Target: the HicB-like antitoxin domain-containing protein of a bacterial toxin-antitoxin system.

Target sequence: MKVKKIKAIEPPYKFEEYMHEIAPLAKEDGGGFLITFPDLPGCMSDGETIEEAIANGRDAFVAWISATADMVKPIPKPTAKPVELIEASGKFVARLPKTLHARLVARAKQEGVSLNTLVLTFIAEGLGHKETCIH

Starting nanobody, numbered sequentially along the chain: DVQLVESGGGLVQAGGSLGLSCAASGTIVSKKIMGWYRQAPGKQREMVATSFRGRGAFYADSAKGRFTISRDNAKNTVYLQMNSLKPEDTAVYYCNYLALGSDDTVYQYWGQGTQVTVSS

Here is the predicted structure of the unmutated complex.
């Protein structure tokens, strides 16, 4: 028999900073809801309701973090993003000042591309620039 | 007192099958999220399969399609059926669960482990 008693620690990153996924369990799996943490391998719990799964998930999180720290293993940083879980349509509507709109139309014509293509290029560039900022 | 006892390990040829058991006492496996982990020499212990309520399970990529976790609540036992075994599956296999007590004590329960050796 191996049992280890570990004093729970204050997690270095809060529960809310980690992505957690909640999914319903099929009837043949006992029903209810499963909570998992993409950045924390093997950290999971369940409950009969979403609220119970979250509450039990908070306990599982503290236990997992405390056990990992006790083994002197690095605590994973919250890096998982919900983007893969968000089903985006690829469509949105933006309202532009008339002068900005005119500038975009002129620039697209000058570059020989559609307005849509030019806007996509600027959006991608802006997102890439923000992602490379280091402090 | 809680006790987890693994059994069923041994030597098996590549491509073969082996069934592991984890008999529990002092706890009720039907109310726990039970896991199978493995540790090869010189490597960190890694999750293989996790069983949650009912018949549901979560598998590591290395185990998907080849391993099946199950439980027998009447015997208070969790199983790991391993098929299509490869030399890379050679490791000590451990049954486990983790619990936070009401006294802010984390209880980490491990069995003693059972050796699985897959020969080429």
């Amino acid at each position: 028999m191996k049992v280890k008693k570990i004093k729970a620690i204050e997690p270095p990153y809060k529960f809310e900073e980690y992505m957690h996924e909640i999914a319903p369990l099929a009837k043949e799996d006992g029903g209810g809801f499963l909570i998992t943490f993409p950045d924390l391998p093997g950290c999971m719990s369940d409950g009969e309701t979403i609220e119970e799964a979250i509450a039990n998930g908070r306990d599982a999180f503290v236990a997992w973090i405390s056990a990992t720290a006790d083994m002197v293993k690095p605590i994973p940083k919250p890096t998982a993003k919900p983007v893969e879980l968000i089903e985006a349509s690829g469509k949105f509507v933006a309202r532009l000042p008339k002068t900005l709109h005119a500038r975009l139309v002129a620039r697209a014509k000058q570059e020989g591309v559609s307005l849509n293509t030019l806007v996509l290029t600027f959006i991608a560039e802006g997102l890439g620039h923000k992602e490379t900022c280091i402090h | 007192d809680v006790q987890l006892v693994e059994s069923g390990g041994g030597l098996v040829q590549a491509g073969g099958s082996l069934g592991l058991s984890c008999a529990a006492s002092g706890t009720i496996v039907s109310k726990k999220i039970m896991g199978w982990y493995r540790q090869a020499p010189g490597k960190q212990r890694e999750m293989v399969a996790t069983s949650f309520r009912g018949r549901g399970a979560f598998y590591a990529d290395s185990a998907k399609g080849r391993f099946t976790i199950s439980r027998d609540n009447a015997k208070n036992t969790v199983y790991l059926q391993m098929n299509s075994l490869k030399p890379e599956d050679t490791a000590v296999y451990y049954c486990n669960y983790l619990a936070l007590g009401s006294d802010d004590t984390v209880y980490q329960y491990w069995g003693q482990g059972t050796q699985v050796t897959v020969s080429s």

All structures and binding outcomes here are predictions from modeled complexes, not measurements.

## Variant 1

Q: What happens when the binder has valine in place of Gly56, tyrosine in place of Phe58 and tyrosine in place of Val106?

A: Predicted binding is essentially unchanged, so the starting design remains the parent. In CDR2, Val56 grazes target Met44, while position 58 moves from Met44 to Pro41. In CDR3, Tyr106 keeps the backbone bond to target Ile6 and reaches helix residues Asp59, Val62 and Ser66, but stops packing against Ile6.

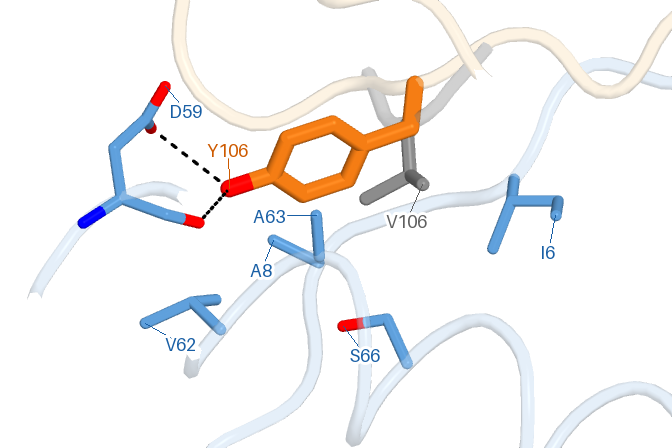
Tyrosine (orange) in place of Val106 (gray), with target residues including Ile6, Asp59 and Ala63 in blue. Only one of the repeated predictions is pictured each time, with dashes for its possible hydrogen bonds; the text counts only contacts that most of the models share.

## Variant 2

Q: How does the binder fare with tyrosine in place of Arg55, methionine in place of Gly56 and tryptophan in place of Tyr107?

A: It is predicted to bind worse. Tyr55 goes beyond arginine's light touch on target Asp29, meeting Leu25 and hydrogen bonding to Asp46. Met56 finds target Leu34 and Met44, and Trp107 adds Val3 to its Lys5 contact. These gains leave the decline unexplained.

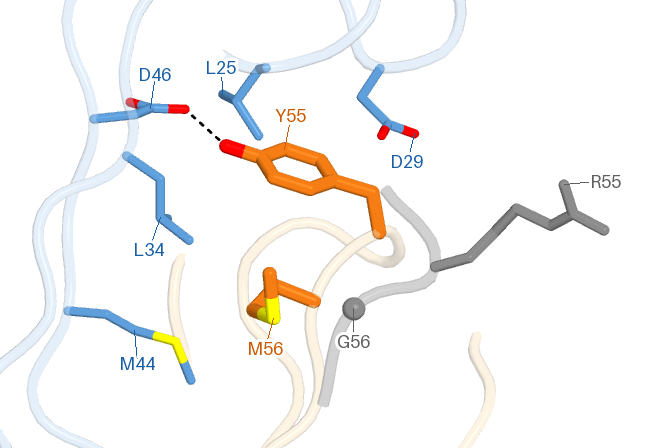
Tyrosine in place of Arg55 and methionine in place of Gly56 near target Asp29, Met44 and Asp46, with the old binder overlaid on the new pose.

## Variant 3

Q: What does glycine in place of binder Asp104 do?

A: It is predicted to destabilize the complex greatly. This CDR3 aspartate forms a backbone hydrogen bond with target Ala8, whereas the variant cannot be placed reliably. Glycine could make the same bond, so added loop flexibility may be the problem in this parent.

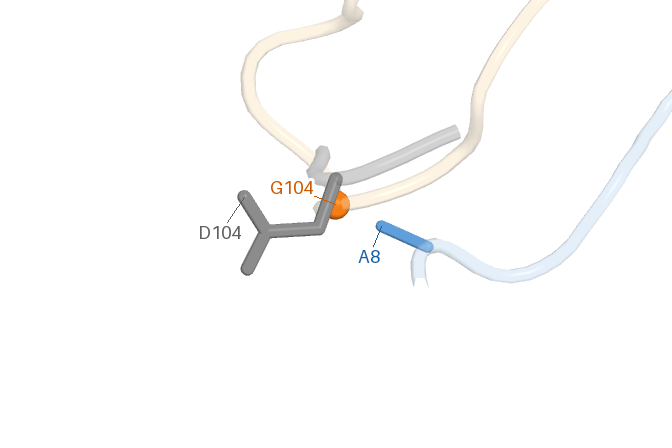
Glycine in place of Asp104, beside target Ala8.

## Variant 4

Q: What follows from leucine in place of binder Arg53?

A: The variant is predicted to bind far worse. Arg53 in CDR2 forms a salt bridge with target Asp46, which uncharged leucine cannot do. No dependable binding arrangement emerges, suggesting that this charge pair helps anchor the binder.

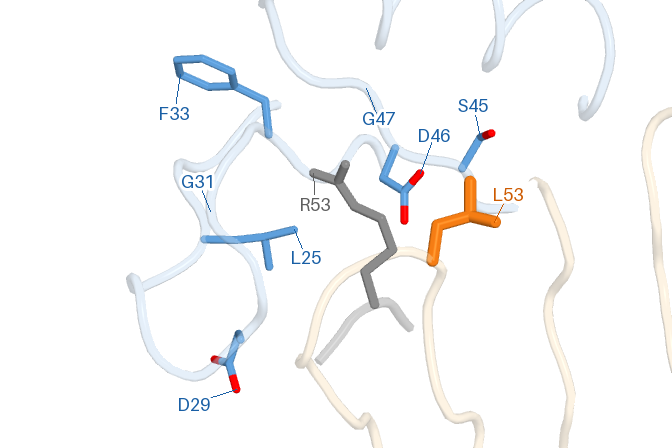
Leucine in place of Arg53 near target Asp29 and Asp46, with the variant overlaid on the earlier pose.

## Variant 5

Q: What if the binder has valine in place of Phe58, isoleucine in place of Leu98 and leucine in place of Asp104?

A: Much worse binding is predicted. In the parent, these positions respectively brush target Met44, rest on Ala63 and Ala67, and bond to the Ala8 backbone. The variant's placement is too uncertain to show which swap is responsible.

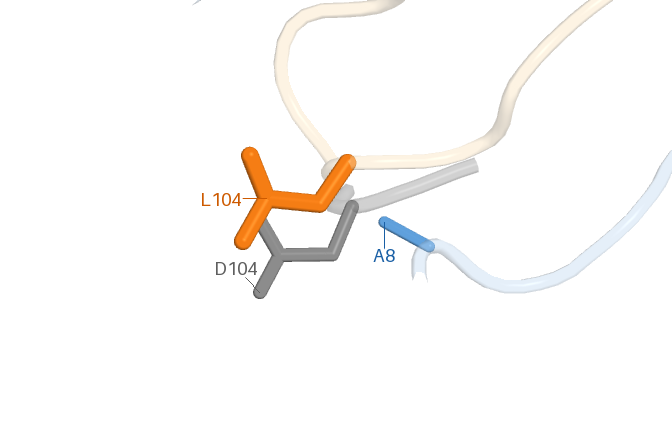
Leucine in place of Asp104, beside target Ala8.

## Variant 6

Q: What comes of arginine in place of Lys31, methionine in place of Ile33 and serine in place of Phe52 in the binder?

A: The variant is predicted to bind better and becomes the parent. In CDR1, Lys31 had no lasting contact, but Arg31 forms salt bridges with target Asp46, Glu48 and Glu52 and a backbone hydrogen bond with Ser45. Ile33 only grazed target Met44, while the longer Met33 nestles against Cys43, Met44, Ala60 and Trp64.

In CDR2, Ser52 replaces a loosely touching ring, fitting against target Met44 and Ser45 and hydrogen bonding to Asp46. Its small size may let the loop approach more closely, though the credit cannot be divided among the swaps.

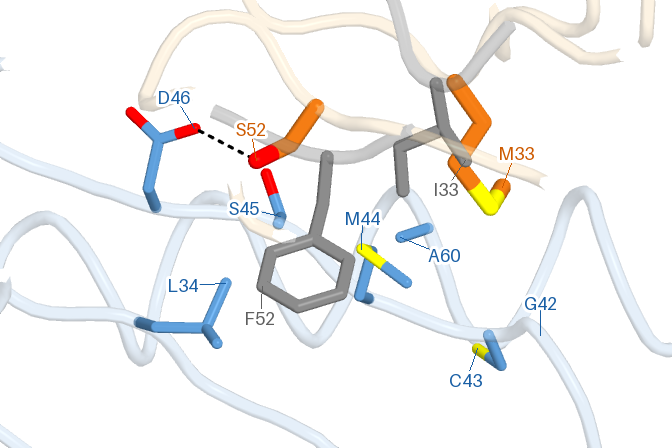
Methionine in place of Ile33 and serine in place of Phe52 near target Met44, Asp46 and Ala60, with the old binder overlaid on the new pose.

## Variant 7

Q: How does the binder respond to tyrosine in place of Lys32, phenylalanine in place of Leu98 and phenylalanine in place of Leu100?

A: Together they are predicted to destabilize the complex. Tyr32 loses lysine's faint contact with target Asp59. Phe98 keeps target Ala67 but loses Ala63, and Phe100 moves from Asp59 and Val62 to Ala63. Binder Arg31 also loses its bridges to Asp46 and Glu48, perhaps because rigid rings on the target helix shift the binder.

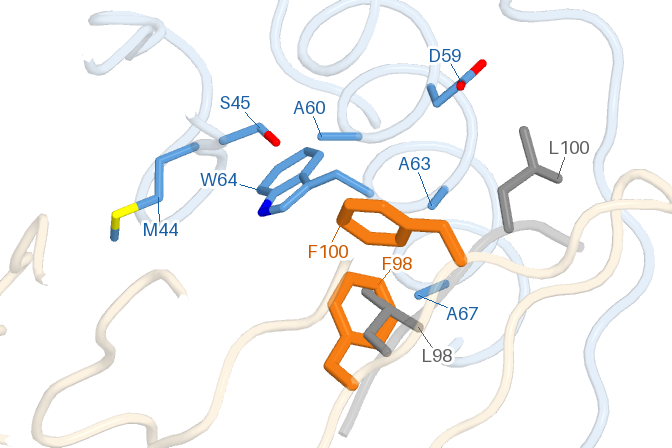
Phenylalanines in place of Leu98 and Leu100, near target Asp59, Ala63 and Ala67.

## Variant 8

Q: What about lysine in place of Arg31, threonine in place of Ser52 and glycine in place of Leu98 in the binder?

A: This combination is predicted to bind far worse. Lys31 still pairs with target Glu48 and Glu52, but not Asp46. Thr52 keeps serine's contacts and adds Leu34. Gly98 has no side chain to cover target Ala63 and Ala67, and binder Met33 loses Cys43, Ala60 and Trp64. Diminished hydrophobic packing plausibly contributes.

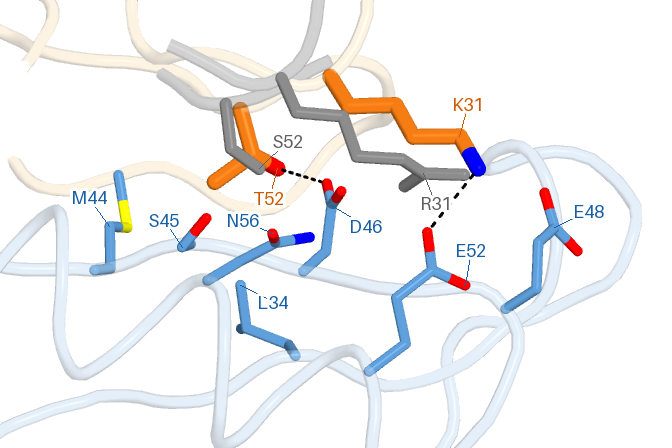
Lysine in place of Arg31 and threonine in place of Ser52, near target Asp46, Glu48 and Glu52.

## Variant 9

Q: What results when the binder has lysine in place of Arg31, isoleucine in place of Leu98 and proline in place of Val106?

A: Predicted binding is worse. Lys31 makes none of arginine's salt bridges, and Ile98 trades target Ala67 for Val62. Pro106 bonds to the target backbone at Ala8 instead of Ile6, and binder Trp110 loses its backbone bond to Lys2. Proline lacks a backbone NH and may disturb the pairing with this target strand.

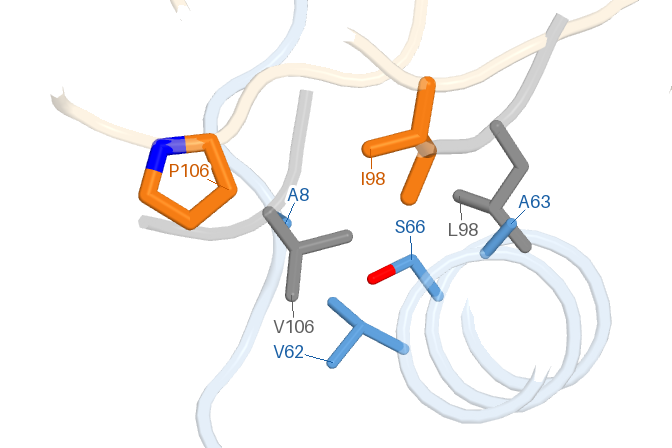
Proline in place of Val106 and isoleucine in place of Leu98 near target Ala8, Val62 and Ala63, with the old binder overlaid on the new pose.

## Variant 10

Q: What does glycine in place of binder Asp104 do in the current parent?

A: It is predicted to stabilize the complex, and this variant becomes the parent. Gly104 gives up the backbone bond and only brushes target Ala8. Elsewhere, binder Arg53 gains Leu25 and a hydrogen bond to the Gly30 backbone, although it and Gly54 lose backbone bonds to Asp46.

The same swap was very costly in variant 3. Perhaps the contacts added in variant 6 now hold the binder well enough for a looser CDR3 to help.

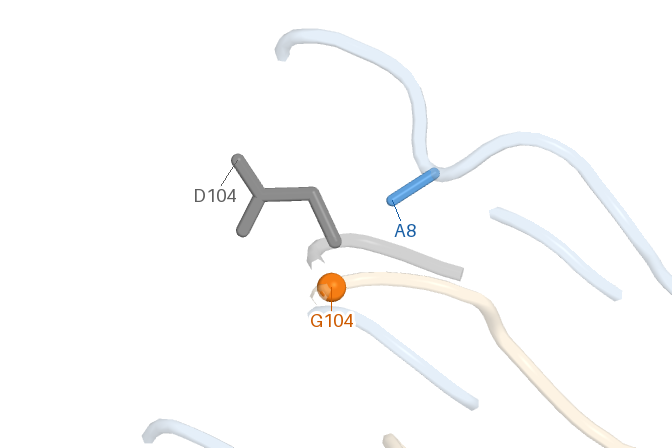
Glycine in place of Asp104, beside target Ala8.

## Variant 11

Q: How does the binder do with methionine in place of Leu100, arginine in place of Thr105 and proline in place of Val106?

A: It is predicted to bind worse. Met100 adds target Ala63, but Arg105 loses threonine's contact with Lys5, possibly through like-charge repulsion. Pro106 preserves valine's packing yet again lacks the backbone bond to Ile6. Binder Arg31 also lets go of Ser45 and Glu48.

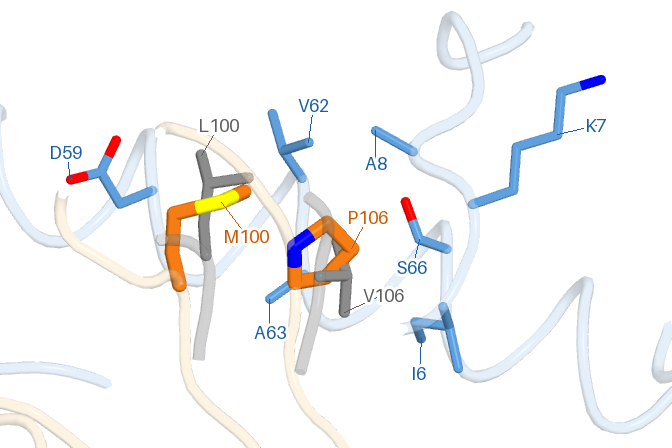
Proline in place of Val106 and methionine in place of Leu100, near target Ile6, Val62 and Ala63.

## Variant 12

Q: What is the effect of tyrosine in place of binder Thr105?

A: The swap is predicted to destabilize the complex. Tyr105 keeps target Lys5 and adds Lys7, and binder Gly104 regains the Ala8 bond. However, binder Arg53 loses Leu25 and Gly30, largely reversing the changes of variant 10. Those distant contacts may matter more than the local gain.

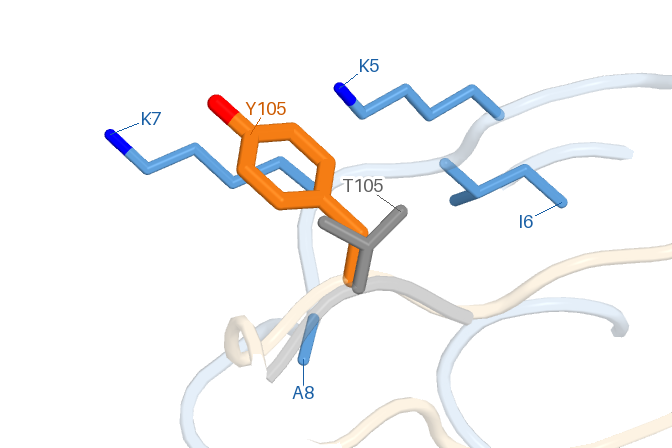
Tyrosine in place of Thr105, near target Lys5 and Lys7.

## Variant 13

Q: What happens with aspartate in place of Gly54, tyrosine in place of Phe58 and glutamate in place of Tyr109 in the binder?

A: A large loss of binding is predicted. Asp54 sits near target Asp29 and Asp46, where repulsion is plausible. Tyr58 leaves Pro41 and Gly42 for Thr36 and Met44. Glu109 extends tyrosine's Val3 contact to Met1 and Lys2, but binder Arg31 loses its bonds to Ser45 and Asp46.

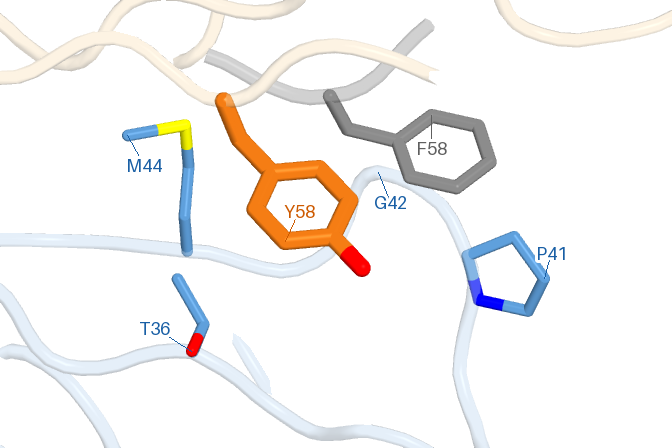
Tyrosine in place of Phe58, near target Thr36, Pro41, Gly42 and Met44.

## Variant 14

Q: What if the binder carries leucine in place of Ser51, lysine in place of Ser52 and phenylalanine in place of Leu100?

A: It is predicted to bind much worse. Leu51, like serine, only skims target Met44. Lys52 loses Ser45 and the Asp46 hydrogen bond, suggesting that it is too long despite its complementary charge. Phe100 trades Val62 for Ala60 and Ala63, while binder Arg31 swings from Asp46 and Glu48 toward Asn56 and Asp59.

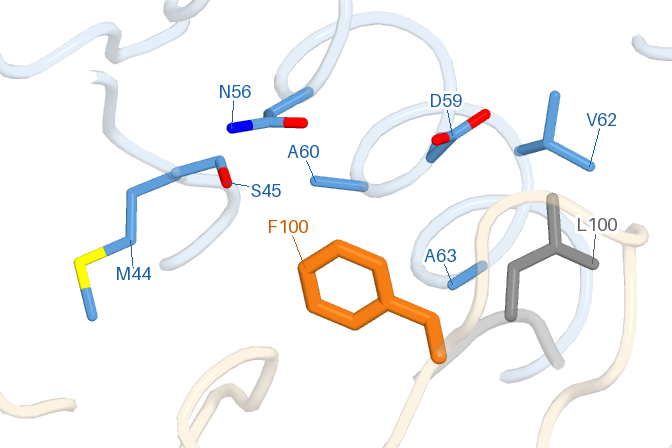
Phenylalanine in place of Leu100, near target Asp59, Ala60, Val62 and Ala63.

## Variant 15

Q: How does phenylalanine in place of binder Arg53 fare?

A: Worse binding is predicted. Arginine's bridges to target Asp46 and Glu48 and its contacts with Leu25 and Gly30 give way to a backbone bond with Asp46. Binder Arg55 also loses its bridge to Glu28. As with leucine, a nonpolar side chain seems ill suited to this acidic patch.

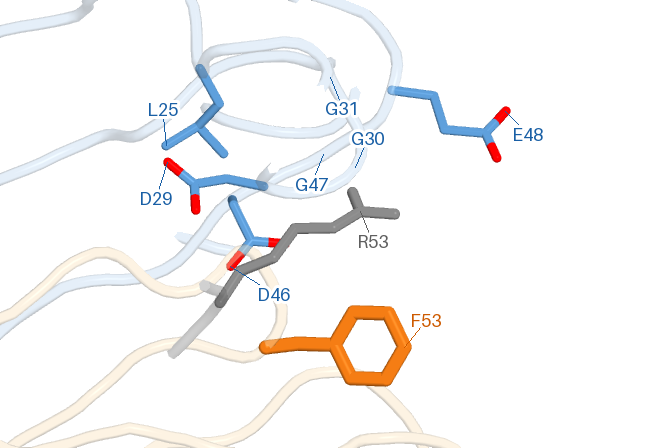
Phenylalanine in place of Arg53, near target Leu25, Gly30, Asp46 and Glu48.

## Variant 16

Q: What does threonine in place of binder Ser52 do?

A: It is predicted to destabilize the complex. Thr52 retains serine's contacts with target Met44, Ser45 and Asp46. However, binder Met33 loses Met44, and Arg53 loses Leu25 and its Gly30 hydrogen bond, so the extra methyl group may crowd the site.

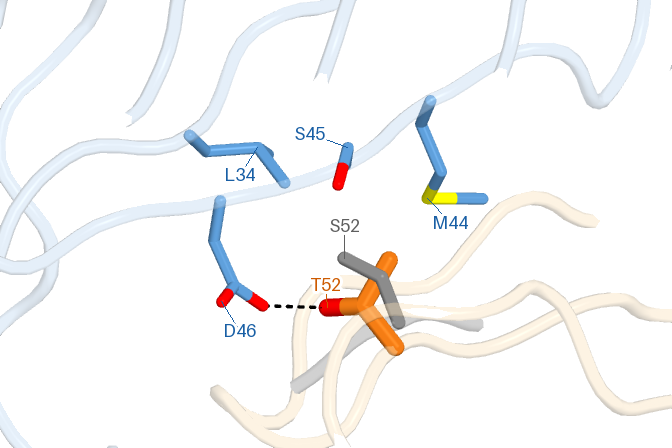
Threonine in place of Ser52, near target Met44, Ser45 and Asp46.

## What the target wants

The best design is variant 10, which carries Arg31, Met33, Ser52 and Gly104 and is predicted to bind far better than the start.

Final sequence: DVQLVESGGGLVQAGGSLGLSCAASGTIVSRKMMGWYRQAPGKQREMVATSSRGRGAFYADSAKGRFTISRDNAKNTVYLQMNSLKPEDTAVYYCNYLALGSDGTVYQYWGQGTQVTVSS

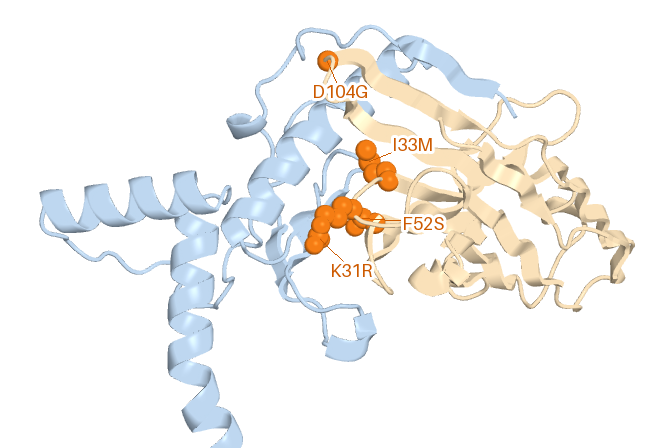
The final complex, with the target pale blue, the binder pale orange and the side chains changed from the start as orange spheres.

At the acidic patch around target Asp46, Glu48 and Glu52, the predictions favor arginines at binder positions 31 and 53, with a small serine at 52. On the neighboring hydrophobic surface, they favor Met33 against target Met44 and Trp64, and leucines at 98 and 100 along the helix from Asp59 to Ala67. Binder Val106, Gln108 and Trp110 pair through their backbones with target Ile6, Lys4 and Lys2. Glycine at 104 is favored only in the design already carrying Arg31, Met33 and Ser52.

The predictions argue against nonpolar residues at binder position 53, anything larger than serine at 52 and tyrosine at 105. Lysine at 31, aspartate at 54, aromatic rings at 98 or 100 and proline at 106 also look unfavorable, though each appears only alongside other swaps.